# Mutating a minibinder against an E. coli PTS EIIA domain

The target is the PTS EIIA type-1 domain of the beta-glucoside-specific PTS system EIIBCA component from Escherichia coli.

Target sequence: DTTFASGLLGKGIAILPSVGEVRSPVAGRIASLFATLHAIGIESDDGVEILIHVGIDTVKLDGKFFSAHVNVGDKVNTGDRLISFDIPAIREAGFDLTTPVLISN

Starting binder sequence: DKADEILKRAGVIAFSEVEAIQPLGEDSKIKYLKDILEFRIEFYKNTGNEEKAKEIEELYKKKFGEEYKQ

Predicted structure:
């Protein structure tokens, strides 16, 4: 069980954002985008899988307060805008904006 | 650690301004575990890695007593 945590969670950090925007940290391609728009996966040109999950339990917002500017399969460059989100609205709705950023592989 | 440096730069680039950055420690990971496993399940399904997705779905069921549903 505990071995799964080391391998399956991958390495990551938690970020508390102050600006409601996620930009691509790498040049690559959008590998996944949740229908609820709060989480996005990017595969870099070098094959690094980066996962960004905005907030905790924010899937429950059903896309409210999130906007996507890309689609799965889109080629992106470092700094390209991916997701916008409304920090005050999400906090007022009772959600924690702590954001895991993970390397999957 | 090089992975830690990559993650910190990725976070800075991804969010431009942040209030806090911290490693995902064991105690913090318990708080985020459900969301992280759900994300990984969807990621592997979306990238065609059904074997890995199934492994994580089983772990999710074992850990939380329920099946993950989108």
């Amino acid at each position: 069980d505990t071995t799964f945590a080391s391998g399956l969670l991958g390495k990551g950090i938690a970020i508390l954002p102050s600006v409601g925007e996620v930009r691509s940290p790498v040049a690559g391609r959008i590998a996944s985008l949740f229908a609820t728009l709060h989480a996005i996966g990017i595969e870099s040109d070098d094959g690094v899988e980066i996962l960004i999950h905005v907030g905790i339990d924010t899937v429950k917002l059903d896309g409210k307060f999130f906007s996507a500017h890309v689609n799965v399969g889109d080629k992106v460059n470092t700094g390209d805008r991916l997701i916008s989100f409304d920090i005050p609205a999400i906090r007022e709705a009772g959600f924690d904006l702590t954001t895991p950023v993970l390397i999957s592989n | 650690d090089k992975a830690d440096e990559i993650l910190k730069r990725a976070g800075v680039i991804a969010f431009s301004e942040v209030e806090a950055i911290q490693p995902l420690g064991e105690d913090s990971k318990i708080k985020y575990l459900k969301d992280i496993l759900e994300f990984r399940i969807e990621f592997y399904k979306n990238t065609g890695n059904e074997e890995k997705a199934k492994e994580i779905e089983e772990l999710y069921k074992k850990k939380f007593g329920e099946e993950y549903k989108q």

All the structures and binding effects described here come from computational prediction, and none has been measured.

## Y32I+D35H

Predicted binding by the Y32I+D35H variant resembles that of the parent sequence, here the starting design. Both positions lie in the binder's second helix. Ile32 keeps the tyrosine's contacts with target Ile56 and Pro100 but no longer reaches Thr98. Binder Asp35 rests against target His53 and Ile56 and hydrogen-bonds to the backbone of Asp57, despite their like charges, whereas His35 touches target Val59. Relief of the repulsion may offset the lost contacts. Neither mutation is kept.

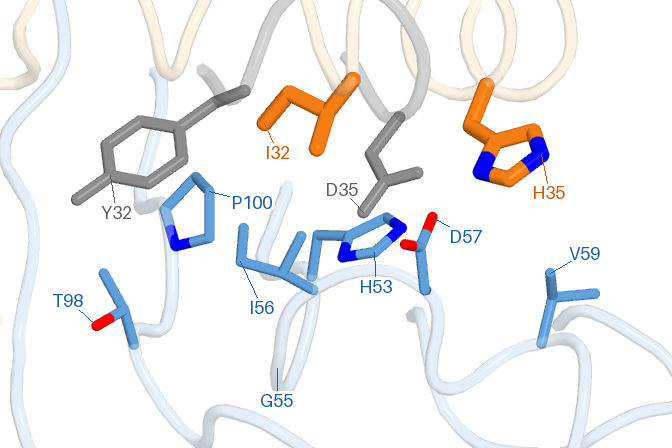
Y32I+D35H near target His53, Ile56, Asp57 and Pro100, with old side chains in gray, new ones in orange and target residues in blue. The close-ups each come from a single predicted structure, whose polar contacts are dashed; the text follows the consensus of the predictions, so the two can differ.

## L24T+D35H

Predicted affinity after L24T+D35H is essentially unchanged. In the parent sequence, loop residue Leu24 makes a backbone hydrogen bond with target Gly12 and lies against Gly12 and Ile13. Threonine is shorter and more polar, and His35 again removes a negative charge near target Asp57. The variant cannot be placed reliably on the target, so contacts cannot explain the result. The parent sequence stays.

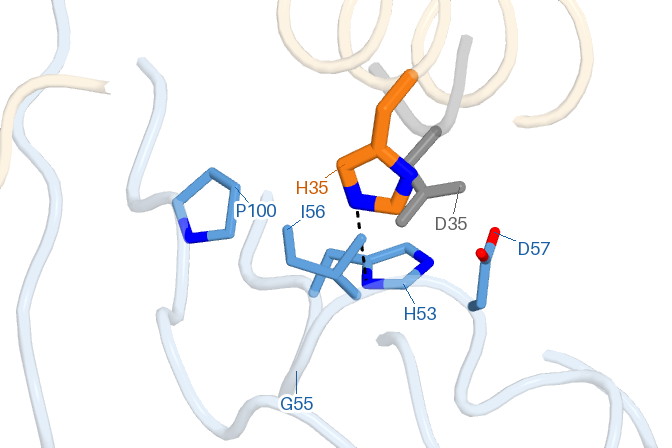
D35H beside target His53, Ile56 and Asp57.

## I13E+Q22E

With I13E+Q22E, modelled binding holds. Ile13, in the binder's first helix, sits against target Pro25 and Thr78, while glutamate there only grazes target Arg23 and Thr78. On the binder's strand, position 22 keeps its hydrogen bond to target Ala14, as might be expected of a bond between backbones. New contacts elsewhere, including a salt bridge from binder Lys2 to target Asp46, may compensate for the looser packing. The variant is set aside.

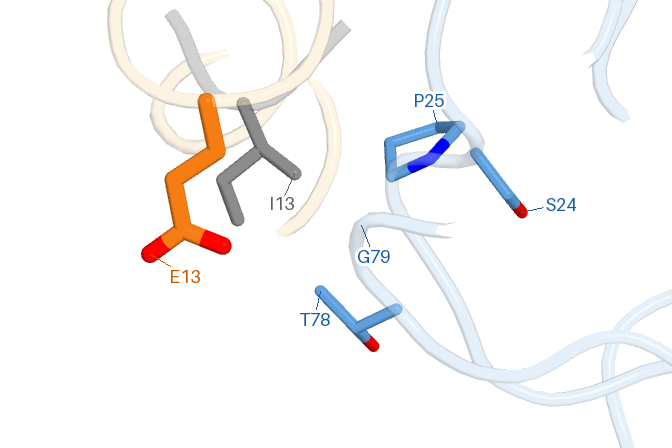
I13E beside target Pro25 and Thr78.

## S16P+E17D

Next comes S16P+E17D, which enhances predicted binding. Both residues belong to the loop leading into the binder's strand. Ser16 only brushes target Val19, but Pro16 settles against Val19, Glu21 and Arg23. Binder Asp17 preserves the glutamate's backbone hydrogen bonds with target Ser18 and adds one through its side chain.

Proline restricts the backbone and may hold the loop in a suitable shape, while the shorter acid may be better placed for the serine. Either could account for the gain, and both enter the parent sequence.

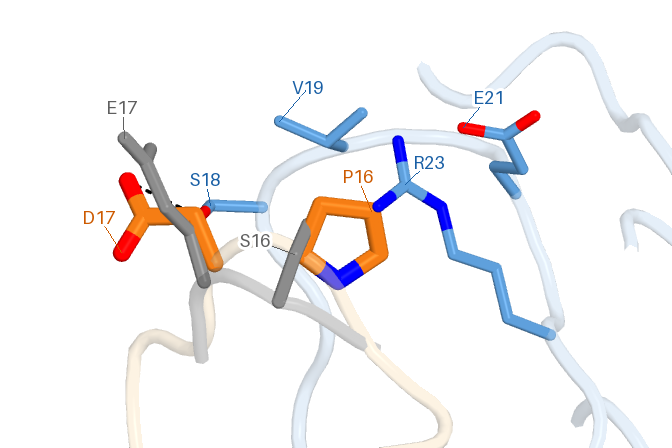
S16P+E17D with target Ser18, Val19, Glu21 and Arg23.

## D4Y+A14W

D4Y+A14W is a predicted setback. In the binder's first helix, Asp4 scarcely reaches target Lys11, while Ala14 touches target Pro25 and shares a backbone hydrogen bond with Arg23. Tryptophan may be too bulky where the backbones approach so closely. The variant has no dependable modelled placement, however, so this is conjecture, and the tyrosine could also contribute. Both mutations are dropped.

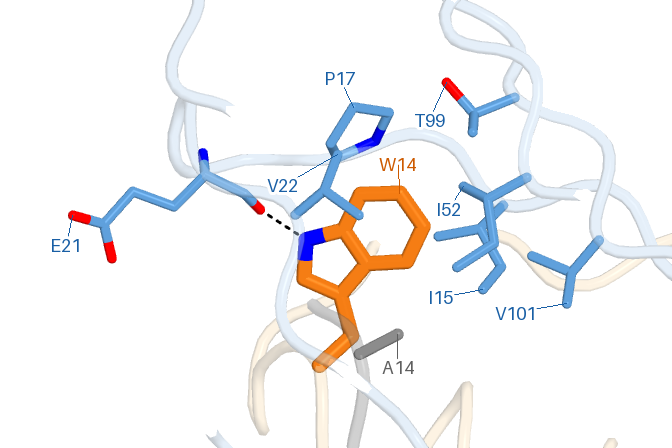
A14W with target Ile15, Pro17, Glu21 and Val22.

## A20L+I21Q

The A20L+I21Q variant trails the parent sequence in predicted binding. On the binder's strand, Leu20 retains the backbone hydrogen bond to target Leu16 and adds no packing. Position 21 gives up target Ile15 and, as glutamine, touches Ile13 instead. A polar amide is plausibly a poor partner for these hydrocarbon side chains. The backbone bond between binder Asp17 and target Ser18 also disappears, and the variant is discarded.

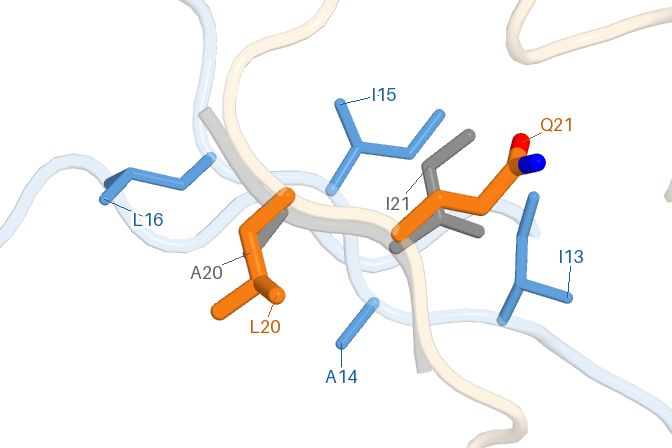
A20L+I21Q alongside target Ile13, Ala14, Ile15 and Leu16.

## F39G+R40M

Predicted affinity after F39G+R40M is greatly improved. In the binder's second helix, Phe39 covers a patch that includes target Phe34, Ala39 and Leu51, and glycine leaves only faint contact there. Binder Arg40 hydrogen-bonds to the backbone of target Leu8, whereas Met40 lies against target Leu51.

Losing so much aromatic packing would usually be costly, so the contacts alone do not explain the size of the gain. Methionine may spare the cost of burying a charge among leucines, or removing the ring may let the helix seat more comfortably. Both mutations are carried forward.

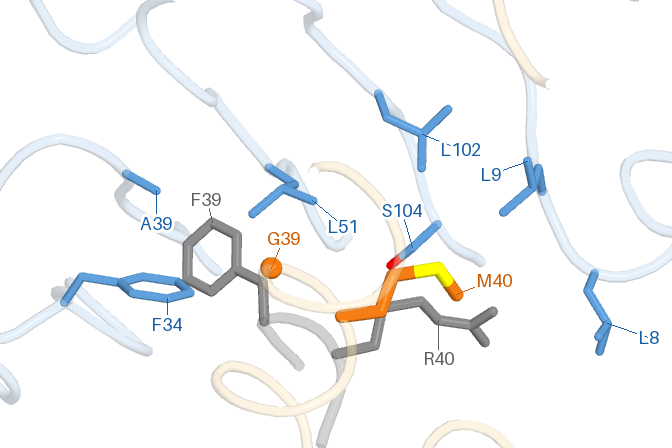
F39G+R40M among target Leu8, Leu9, Phe34 and Leu51.

## A20K+G39M

With A20K+G39M, computed binding improves slightly. Lys20 makes the same backbone bond to target Leu16 as alanine does. Met39 reaches into the space glycine leaves open, meeting target Phe34, Leu51, Ile52, His53 and Leu102, and binder Met40 gains contact with target Leu9. Filling this largely hydrophobic patch with a flexible side chain is a likely benefit, although the lysine's share cannot be separated. Both join the parent sequence.

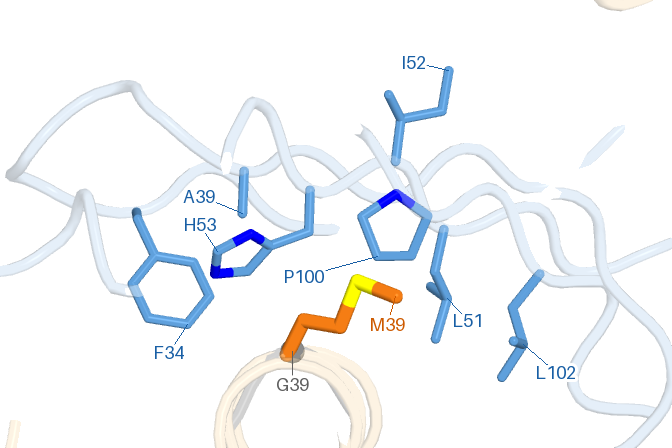
G39M with target Phe34, Leu51, Ile52, His53 and Leu102.

## I13M+V18I

Here the mutations are I13M+V18I, and predicted binding is about the same. Met13 touches target Pro25 and Thr78 just as isoleucine does, and in the binder's loop Ile18 takes over valine's contact with target Ile15. Exchanging hydrophobic side chains while keeping their partners appears to matter little at these sites. The parent sequence is retained.

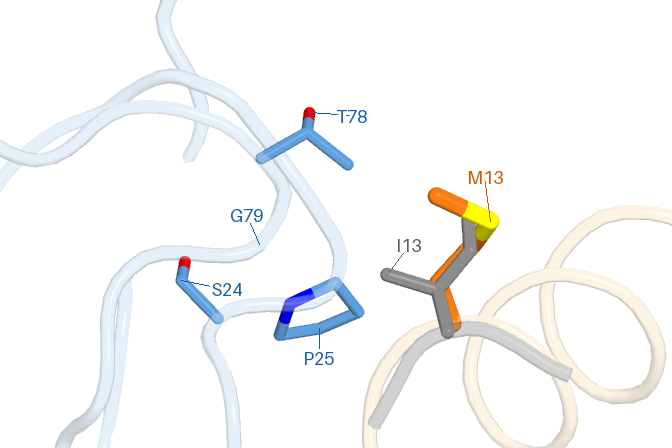
I13M next to target Pro25 and Thr78.

## D4Y+Y44I

For D4Y+Y44I, the prediction is a step backward. In the current parent sequence, Asp4 forms a salt bridge with target Lys11, which Tyr4 exchanges for contact with target Ile13. On the second helix, binder Tyr44 hydrogen-bonds to target Glu49 and Ser104. Isoleucine has no hydroxyl and finds no lasting contact. Either polar loss could explain the decline, and neither mutation is kept.

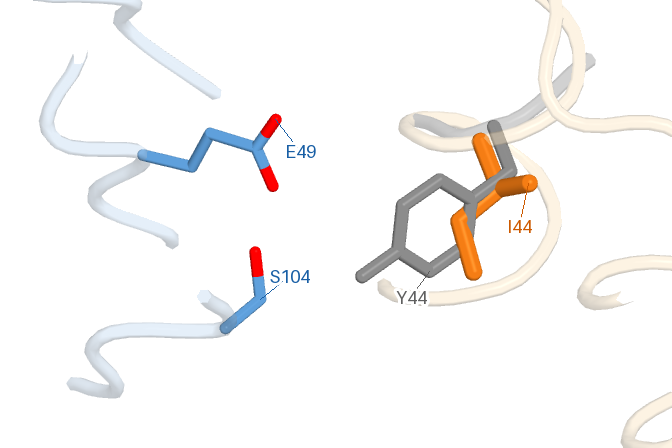
Y44I with target Glu49 and Ser104.

## L7F+F43R

Modelled binding by L7F+F43R falls far behind that of the parent sequence. In the first helix, Phe7 meets the same target residues as leucine, including Ile13, Val101 and Ile103. In the second, replacing Phe43 with arginine loses target Ala31 and Gly41 but adds a salt bridge to Glu49 and a hydrogen bond to Ser104.

New polar bonds do not guarantee a gain, since they must repay the cost of stripping water from a charge. That cost may be high beside target Leu51, or the larger ring at position 7 may crowd its site. The variant is dropped.

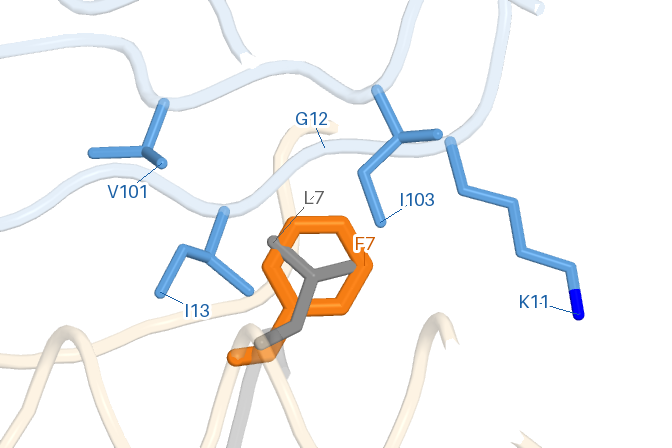
L7F among target Lys11, Gly12, Ile13, Val101 and Ile103.

## I13E+Y44A

Computed affinity after I13E+Y44A is reduced. This time Glu13 maintains contact with target Pro25 and Thr78, while Ala44 loses the tyrosine's hydrogen bonds to target Glu49 and Ser104. I13E also appears in a neutral variant, whereas both variants lacking Tyr44 fare worse. That points toward position 44 without isolating it. The parent sequence stands.

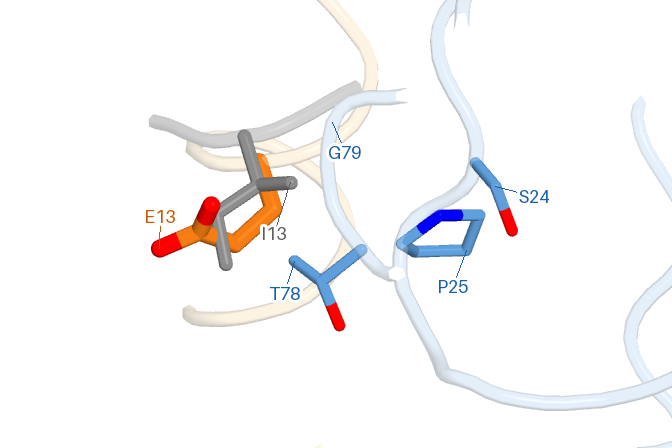
I13E with target Ser24, Pro25, Thr78 and Gly79.

## Y32Q+K52I

With Y32Q+K52I, predicted binding worsens. Gln32 still touches target Ile56 and Pro100 but loses Thr98. In the binder's third helix, Lys52 leans on target Leu8, probably through its long hydrocarbon stem, and Ile52 makes no consistent contact. The neutral variant containing Y32I also loses target Thr98, so glutamine's polarity or the change at position 52 seems a likelier cause. Neither mutation is adopted.

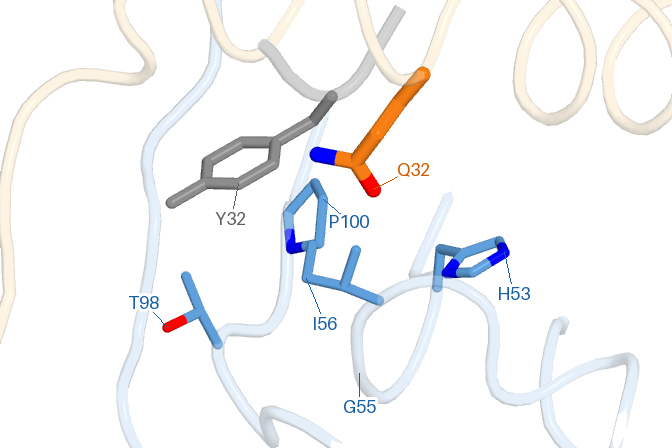
Y32Q near target Ile56, Thr98 and Pro100.

## D17K+M39F

The next variant, D17K+M39F, diminishes predicted binding. Lys17 reverses the charge at this loop position while keeping backbone bonding to target Ser18 and extending it to Val19. Phe39, the starting residue restored, gains target Ala39 and Ile40 relative to methionine but loses Leu102. A rigid ring may fit less easily here, which would agree with the F39G+R40M result, but the charge reversal could equally be responsible. Both are left out.

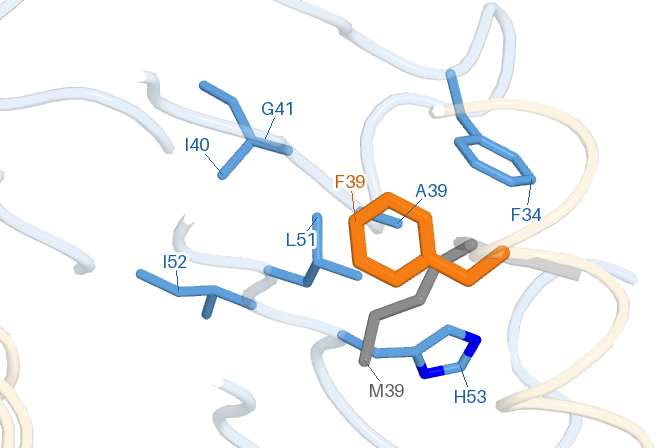
M39F with target Phe34, Ala39, Ile40, Leu51 and His53.

## I13L+L24G

I13L+L24G amounts to a large predicted setback. Leu13 preserves the contacts with target Pro25 and Thr78. Gly24 keeps its backbone bond to target Gly12 but loses leucine's packing against Gly12, Ile13 and Leu102.

Because position 13 tolerates other changes, glycine is the likelier cause: it removes the side chain and may loosen the loop. Threonine at position 24 appears in a neutral variant of an earlier parent sequence, so leucine itself may not be essential. This variant is discarded.

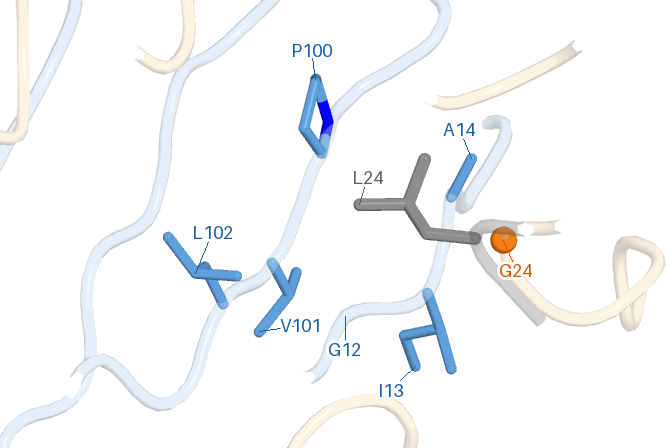
L24G beside target Gly12, Ile13 and Leu102.

## D17K+Q22V

The D17K+Q22V variant is predicted to bind less well than the parent sequence. Lys17 retains the contacts with target Ser18 and Val19, and Val22 retains the backbone bond to target Ala14, so local contacts explain little. Farther away, binder Tyr44 loses its hydrogen bonds to target Glu49 and Ser104. Both variants containing D17K decline, which casts suspicion on the lysine. Neither mutation is kept.

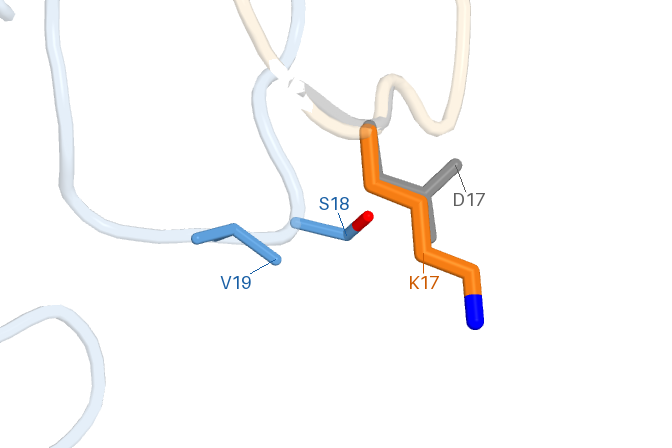
D17K beside target Ser18 and Val19.

## The resulting design

The best design carries S16P+E17D+A20K+F39M+R40M relative to the start, with position 39 reaching methionine by way of glycine. Its predicted binding is far better than the starting design's, and its interface is modelled with confidence.

Final binder sequence: DKADEILKRAGVIAFPDVEKIQPLGEDSKIKYLKDILEMMIEFYKNTGNEEKAKEIEELYKKKFGEEYKQ

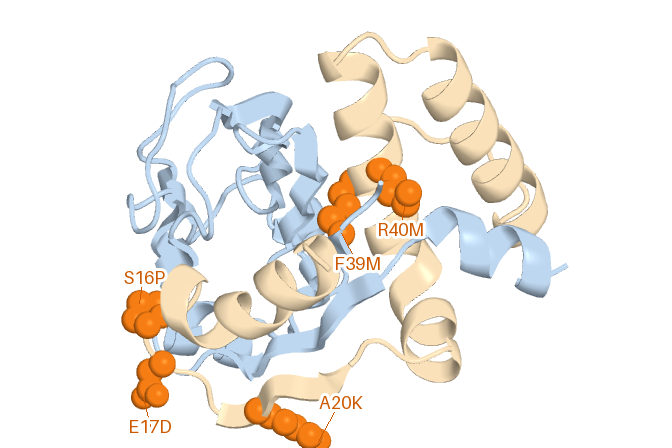
The whole final complex, with the target in pale blue, the binder in pale orange and side chains that differ from the start as orange spheres.

## What this target wants from a binder

The predictions favor a binder that pairs backbone to backbone with the target. Binder positions 14, 17, 19, 20, 22 and 24 hydrogen-bond to target Arg23, Ser18, Leu16, Ala14 and Gly12. Along this stretch, hydrophobic binder residues Phe15, Ile21 and Leu24, joined by Leu7, cover the surface around target Ile13, Ile15, Val101 and Leu102. Proline with aspartate is the favored pair at positions 16 and 17.

On the second helix, the favored design has flexible, nonpolar methionines at 39 and 40 and an aromatic ring at 43, all around target Leu51. Polar contacts accompany this packing: binder Tyr44 bonds to target Glu49 and Ser104, and binder Asp4 pairs with target Lys11. Position 13 appears comparatively permissive.

The predictions disfavor variants with glycine at 24, glutamine at 21, lysine at 17, tyrosine at 4 or no tyrosine at 44, as well as the pairs L7F+F43R and Y32Q+K52I. Since every variant changes two residues, each single-position preference remains an inference.